Mutating a helical minibinder against a Cytophagales mobilization protein

The target was a mobilization protein from Cytophagales, or possibly one domain of it, with this sequence: MKDTQENKTHKITFRLKAQEAKFLDDFAGSAGISRSDTLRNLIRKIQGDASIIKTDKLLNTLSDLAAEQGRVNNNINQLARHANQYSKVSDLDPKVFVRFNTLLNRHLDFQEDMNRTFRKIYKSIS

The starting design was a minibinder of 65 residues: GSEEEKEKKFEEIFEATVRIFKKLVKSGAPPSERRKFEKNALRFFRNNGNKKFEKKFEKKFKKSR

Modelled complex:
């Protein structure tokens, strides 16, 4: 019992949006560490008022990007199901290509922005 | 979600990308538009860690040739 008072003796559970979880998994995988270790590293490295304020703004930016990508992903799935309902490819609405390609580009742009934002956070607290 | 739901959603997206690409080819879309779509689709699957679907999409392009 007394040995469980170390920092790793407390469990915190919280919910992430799908895109937030995917970003964390992608980053943790590329860094070769677990999701939990990634979060612990971020917690341990947050320090200083100016550093905390800058990091807090970056975390808000990351959350906003994840939310926007989540909406884009829902639209991609919705449009994919719509496109797959046609029995013949010739019956596809030509506008489906434009919307689908636009959504793919938006997804990719958000992913890259989130990766860059996360790396800024990681560097700022290392 | 779950790994199964995630894969099912990517299968639906993969089917849609193949169908849309075939539509572009059949409609005579300019090569630049077809290549742009192909590049975006491949990048989408690659960035989401889906080497399986990336390779499947490349195979479909070869069959279209």
């Amino acid at each position: 019992m007394k040995d469980t008072q170390e920092n790793k003796t407390h469990k915190i559970t919280f919910r992430l949006k799908a895109q937030e979880a995917k970003f964390l998994d992608d980053f943790a995988g590329s860094a070769g560490i677990s999701r939990s270790d990634t979060l612990r590293n971020l917690i341990r490295k947050i320090q200083g008022d100016a550093s905390i304020i800058k990091t807090d703004k970056l975390l808000n930016t990351l959350s906003d990007l994840a939310a926007e990508q989540g909406r884009v992903n829902n639209n991609i799935n919705q449009l994919a199901r719509h496109a797959n309902q046609y029995s013949k490819v010739s019956d596809l609405d030509p506008k489906v290509f434009v919307r689908f390609n636009t959504l793919l580009n938006r997804h990719l742009d958000f992913q890259e922005d989130m990766n860059r934002t996360f790396r800024k956070i990681y560097k700022s607290i290392s | 979600g779950s790994e199964e739901e995630k894969e099912k959603k990517f299968e639906e997206i993969f089917e849609a990308t193949v169908r849309i690409f075939k539509k572009l080819v059949k409609s005579g879309a300019p090569p630049s538009e077809r290549r742009k779509f192909e590049k975006n689709a491949l990048r989408f699957f690659r960035n989401n860690g889906n080497k399986k679907f990336e390779k499947k999409f490349e195979k479909k392009f070869k069959k279209s040739r």

The site was mainly helical and ran roughly from target I76 to Q111. It included nonpolar residues such as V96, F97, F100, L104 and L108, several asparagines, and a loop carrying D91 and L92. The binder faced it with helices 1 and 2. All structures and binding effects described here were inferred by computation, not observed in experiments. Each step introduced mutations into the binder and was compared with the best design so far.

1. In silico, I13F+R19N+L24M sharply lowered affinity for the target. All three positions lay in helix 1. I13 had packed against target I76 and L24 against target F97, while R19 had hydrogen-bonded to the target backbone at A83 and Y86. The variant could not be placed reliably on the target. Reshaping the nonpolar contacts or shortening the arginine might have been responsible, but the effects were inseparable, and the starting design was retained.

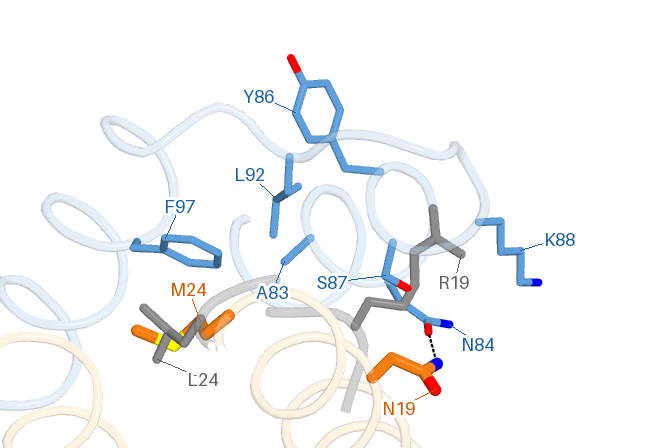
R19N and L24M are shown near target A83, N84, Y86, L92 and F97, with old side chains in gray, new ones in orange and target residues in blue. Only one of the repeated predictions is pictured each time, with dashes for its possible hydrogen bonds; some don't hold up in repeat predictions, and the text doesn't count them.

2. For E33W, the predicted consequence was much weaker binding. E33, in helix 2, had only grazed target F97. An aromatic ring can be a good partner for phenylalanine, but this variant yielded no dependable model of the complex. The large indole may have lacked room at this edge of the interface. Glutamate was kept.

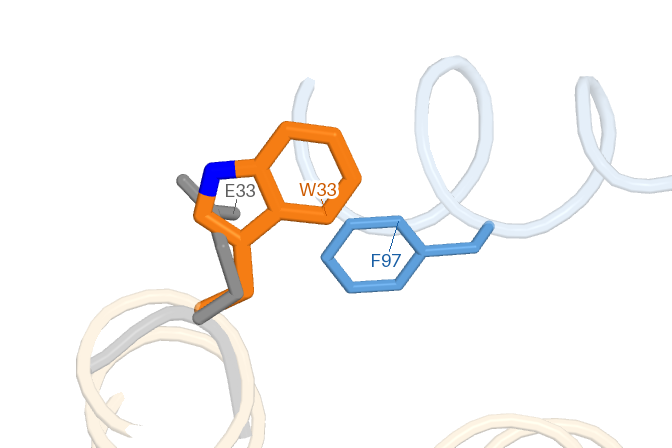
E33W is shown beside target F97, with the variant overlaid on the earlier design's pose.

3. Relative to the starting design, E12M+E15Q seemed to leave predicted complex formation unaffected. In helix 1, M12 preserved the backbone hydrogen bond to target N84 and laid its flexible side chain against target N77, A80 and R81. Q15, however, touched target N84 more lightly than E15 had. The added packing brought no net benefit, and neither mutation was carried forward.

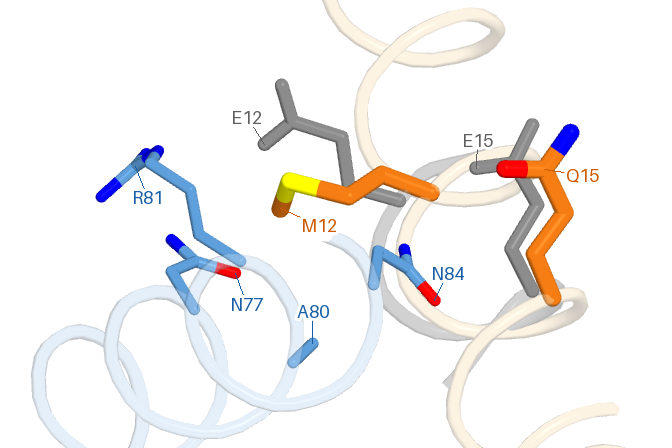
E12M and E15Q are shown with target N77, A80, R81 and N84.

4. With E15T, the modelled association improved. Threonine packed against target N84, as glutamate had, but contacts shifted elsewhere. Binder K9, E12 and I13 gained interactions with target N77, while the hydrogen bonds from binder R19 to target A83 and from binder N48 to target H107 disappeared. A shorter side chain may have let helix 1 settle more comfortably against the target. This variant became the best design so far.

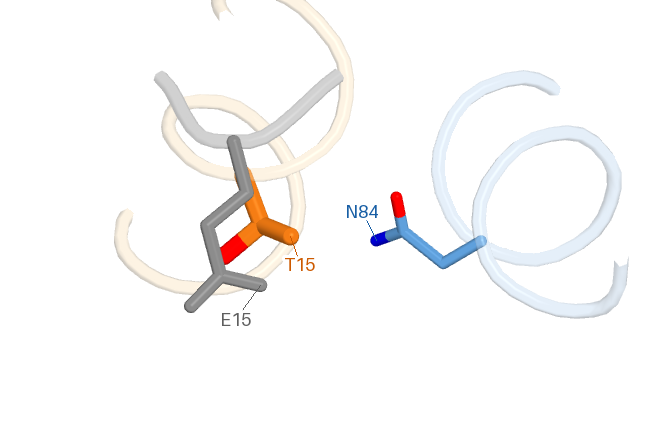
E15T is shown next to target N84.

5. K22M+N48Q raised the computed affinity. In helix 1, binder K22 had merely brushed target V89, whereas methionine packed against it, a natural pairing of nonpolar side chains. In helix 2, Q48 kept the faint contacts of N48 with target N73 and H107 but no longer touched the target's own K22. The methionine offered the more obvious explanation, although neither mutation was tested alone. Both were carried forward.

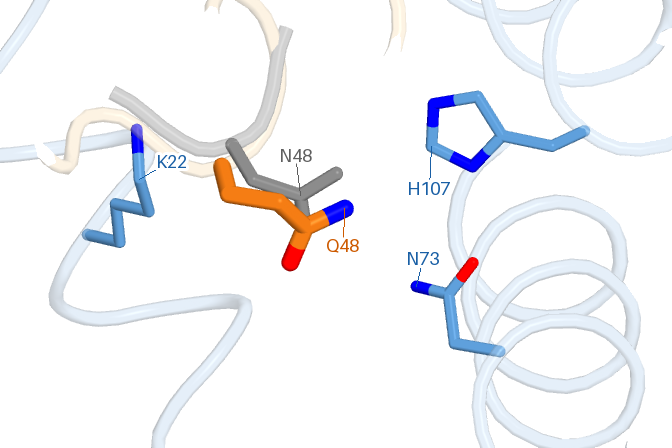
N48Q is shown with target K22, N73 and H107.

6. The predicted result of R19A+S27D was that binding held. Alanine gave up the arginine's hydrogen bond to the backbone of target Y86 and its packing on target V89. Position 27, also in helix 1, made no lasting target contact as either serine or aspartate. Meanwhile, binder K23 and K26 formed salt bridges with target D91, which may have offset the losses. The pair was not adopted at this step.

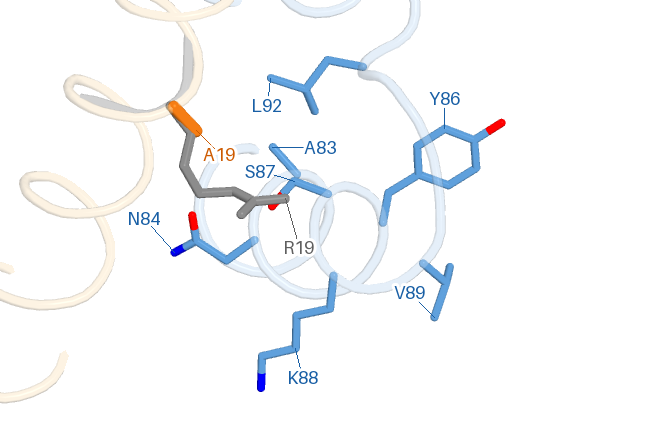
R19A is shown with target A83, N84, Y86, S87, V89 and L92.

7. Compared with the best design so far, A16Y+K26Y strongly disfavored complex formation in the model. A16 had sat against target A80 and made a backbone hydrogen bond to target N84, while K26 had only skimmed target V89. No credible bound arrangement emerged. Where helices approach closely enough for an alanine to pack, a tyrosine can force them apart, so crowding at position 16 was plausible, though K26Y could have contributed. Both mutations were discarded.

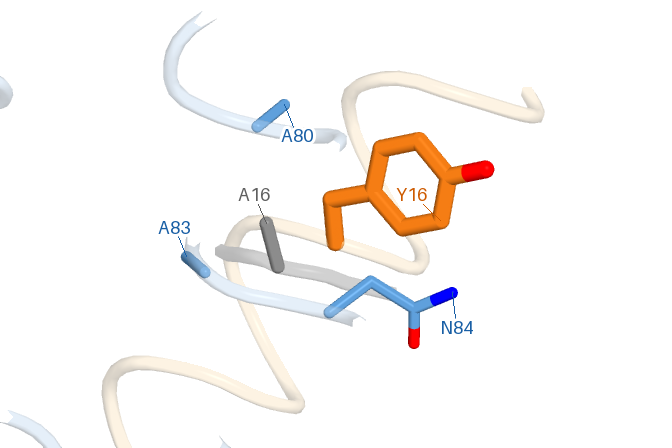
A16Y is shown with target A80, A83 and N84.

8. With T15D+K23Q, the predicted association seemed to hold. D15 made lighter contact with target N84 than threonine had. K23 had packed on target L92 and hydrogen-bonded to the backbone of target S90, but Q23 only grazed target D91 and L92. Binder A16 and T17 gained packing on target F100, perhaps compensating for these looser polar contacts. The best design so far was unchanged.

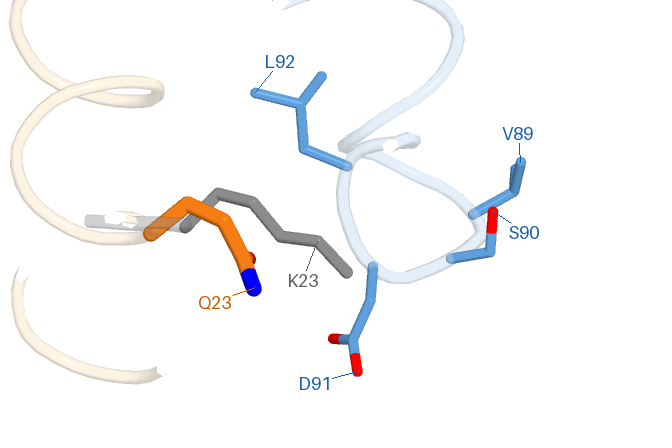
K23Q is shown with target V89, S90, D91 and L92.

9. In silico, I20A+L24A greatly reduced affinity. I20 had packed against target V96, F97 and F100, and L24, one helical turn away, also against target F97. With both cut back to methyl groups, the binder had no reliable position on the target. The pair probably removed too much nonpolar surface from this part of helix 1, and it was rejected.

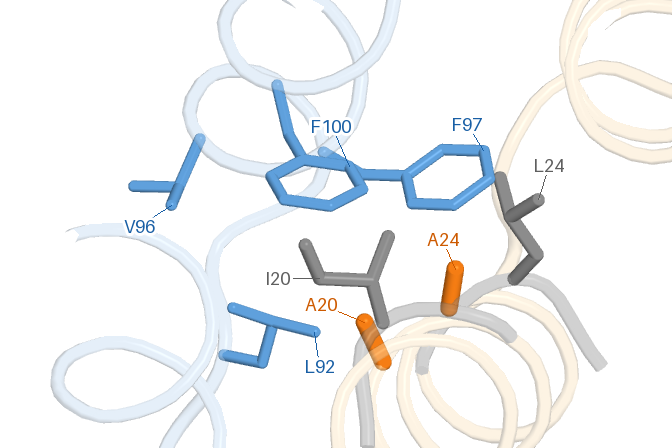
I20A and L24A are shown with target L92, V96, F97 and F100.

10. For L24A alone, the computed outcome was far weaker binding. Alanine still packed on target F97, but the binder shifted. Binder S27 reached target L92 and P94, and binder A29 met target F97, while binder K9 and E12 lost their hydrogen bonds to target N77. In this sequence, the smaller side chain apparently allowed a less favorable seating. Leucine stayed in place.

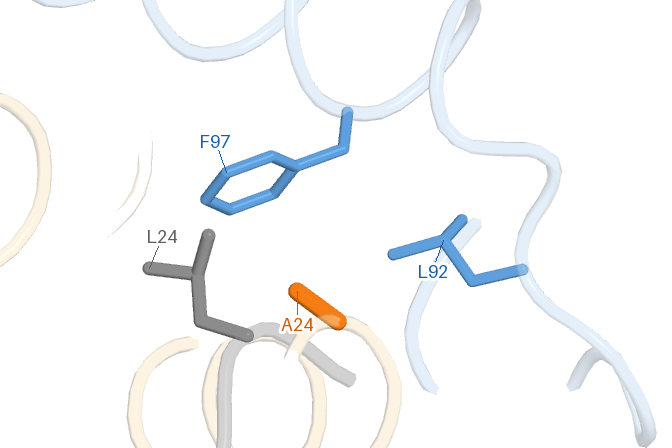
L24A is shown with target L92 and F97.

11. Relative to the best design so far, R19A+L24A+S27D favored complex formation in the prediction. A19 surrendered the arginine's contacts with target Y86 and V89, A24 packed on target F97, and D27 lightly touched target P94. Binder T17, I20 and F37 gained contacts with target F100, A83 and N101, respectively. The hydrogen bonds to target N77 were lost again, so their loss alone could not explain step 10. On the same parent, R19A+S27D had been neutral and L24A very harmful, so the effects were not additive. Shortening positions 19 and 24 together may have let helix 1 lie more evenly, although D27 could also have mattered. All three mutations were carried forward.

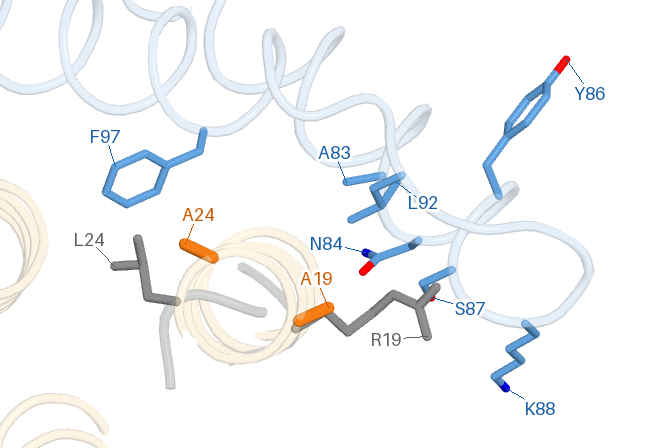
R19A and L24A are shown with target A83, N84, Y86, S87, L92 and F97.

12. With K36E+A41R+Q48Y, the modelled association deteriorated severely. These helix 2 positions had made only marginal contacts: K36 with target N101 and N105, A41 with target L104, and Q48 with target H107. The variant gave no trustworthy complex. It reversed a charge, put a long charged side chain near a leucine and added a bulky ring, and any of these could have been disruptive. None was kept.

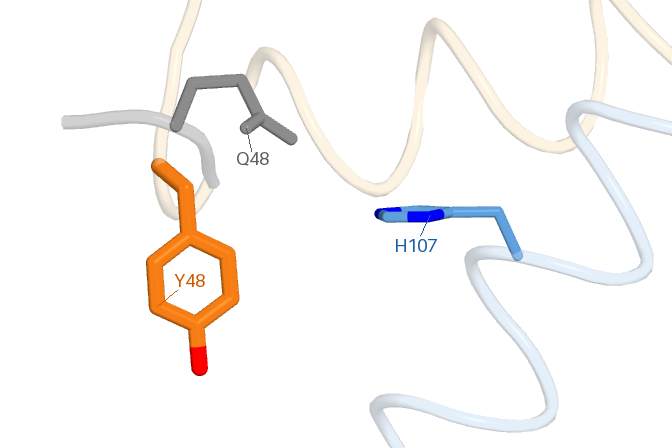
Q48Y is shown beside target H107, with the variant overlaid on the earlier design's pose.

13. R43K left the computed affinity essentially unaltered. In helix 2, lysine packed against target L108 just as arginine had. Both residues carry a hydrocarbon stem beneath a positive tip, so the contact probably depended on the stem more than on the particular charged group. Arginine was retained.

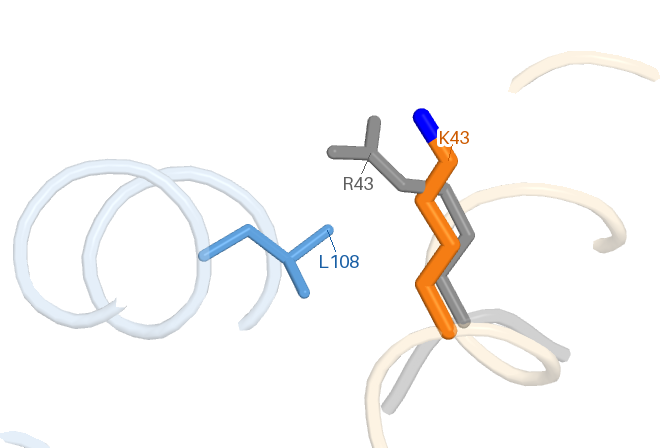
R43K is shown next to target L108.

14. The predicted consequence of T15D+I20A was a steep fall in binding. T15 had packed on target N84, and I20 had by now gathered target A83, V96, F97 and F100 around it. The variant could not be positioned with confidence. Since T15D had been tolerated alongside K23Q in step 8, the lost isoleucine was the likelier cause, but the background differed and the pair did not settle the matter. Neither mutation was adopted.

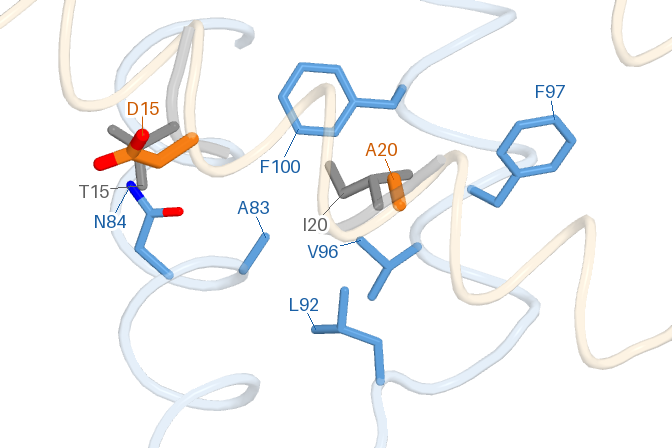
T15D and I20A are shown with target A83, N84, L92, V96, F97 and F100.

15. Compared with the best design so far, K23Q appeared to leave modelled complex formation unaffected. Glutamine kept the lysine's packing on target D91 and L92 and added a hydrogen bond to the backbone of target L92. Binder K26 formed a salt bridge with target D91. As in step 8, a positive charge at position 23 seemed dispensable, but removing it offered no advantage, and lysine stayed.

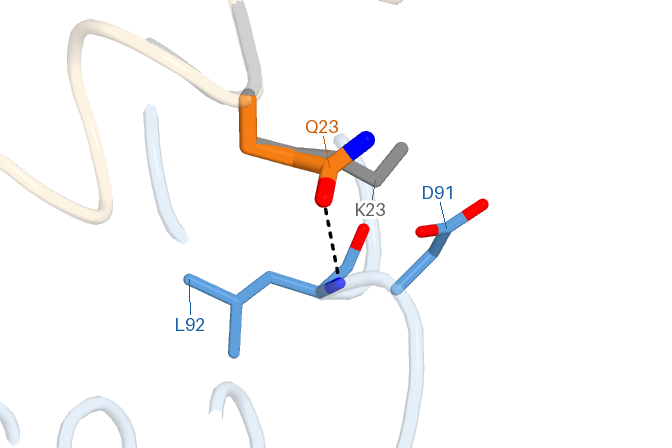
K23Q is shown with target D91 and L92.

16. With I20A alone, the predicted association deteriorated. Alanine still touched target F97 and F100 but could not reach target A83 or V96, and binder E33 lost its packing on target F97. New contacts, including a salt bridge from binder K23 to target D91, did not make up the difference. The branched side chain evidently helped fill this nonpolar patch. The decline was smaller than in step 14, suggesting that T15D had added to the damage there. Isoleucine was kept.

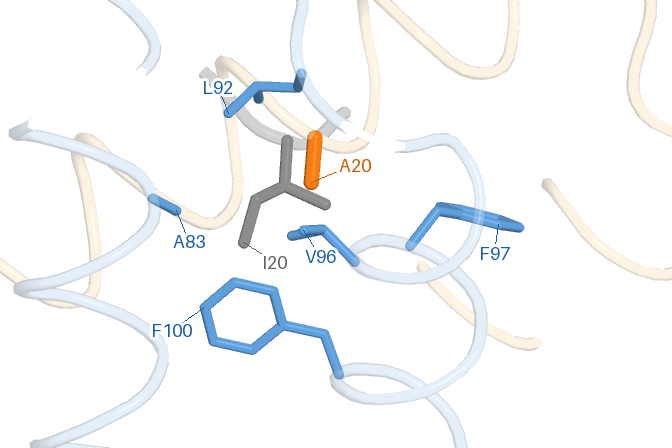
I20A is shown with target A83, L92, V96, F97 and F100.

The best design overall came from step 11 and carried E15T+R19A+K22M+L24A+S27D+N48Q. Its interface was modelled with confidence, and it was predicted to bind far better than the starting design. Its sequence was: GSEEEKEKKFEEIFTATVAIFMKAVKDGAPPSERRKFEKNALRFFRNQGNKKFEKKFEKKFKKSR

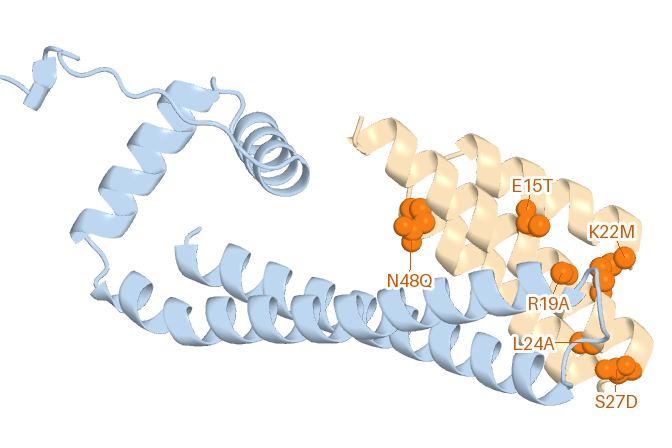
The whole final complex is shown with the target in pale blue, the binder in pale orange and the side chains that differ from the start as orange spheres.

For this target, the predictions favored a binder that covered the nonpolar strip formed by target V96, F97, F100, L104 and L108. Binder position 20 needed a substantial hydrophobic side chain, with isoleucine outperforming alanine. In helix 2, binder F37 and F44 covered more of the strip, and binder N40 hydrogen-bonded to target N101 and N105, although these three were never varied. Near target A80 and N84, the models favored compact residues, with threonine at binder position 15 and probably alanine at 16. Binder position 23 accepted lysine or glutamine, and position 43 arginine or lysine. Methionine at 22 and glutamine at 48 were favored as a pair.

The predictions argued against tryptophan at binder position 33, and every other variant that introduced an aromatic ring also fared badly, though always in company with further mutations. They disfavored alanine at 24 on its own but favored it together with alanine at 19 and aspartate at 27. Extra polar contacts with the target loop did not by themselves improve predicted binding, which seemed to depend more on how well the helices fitted the nonpolar surface.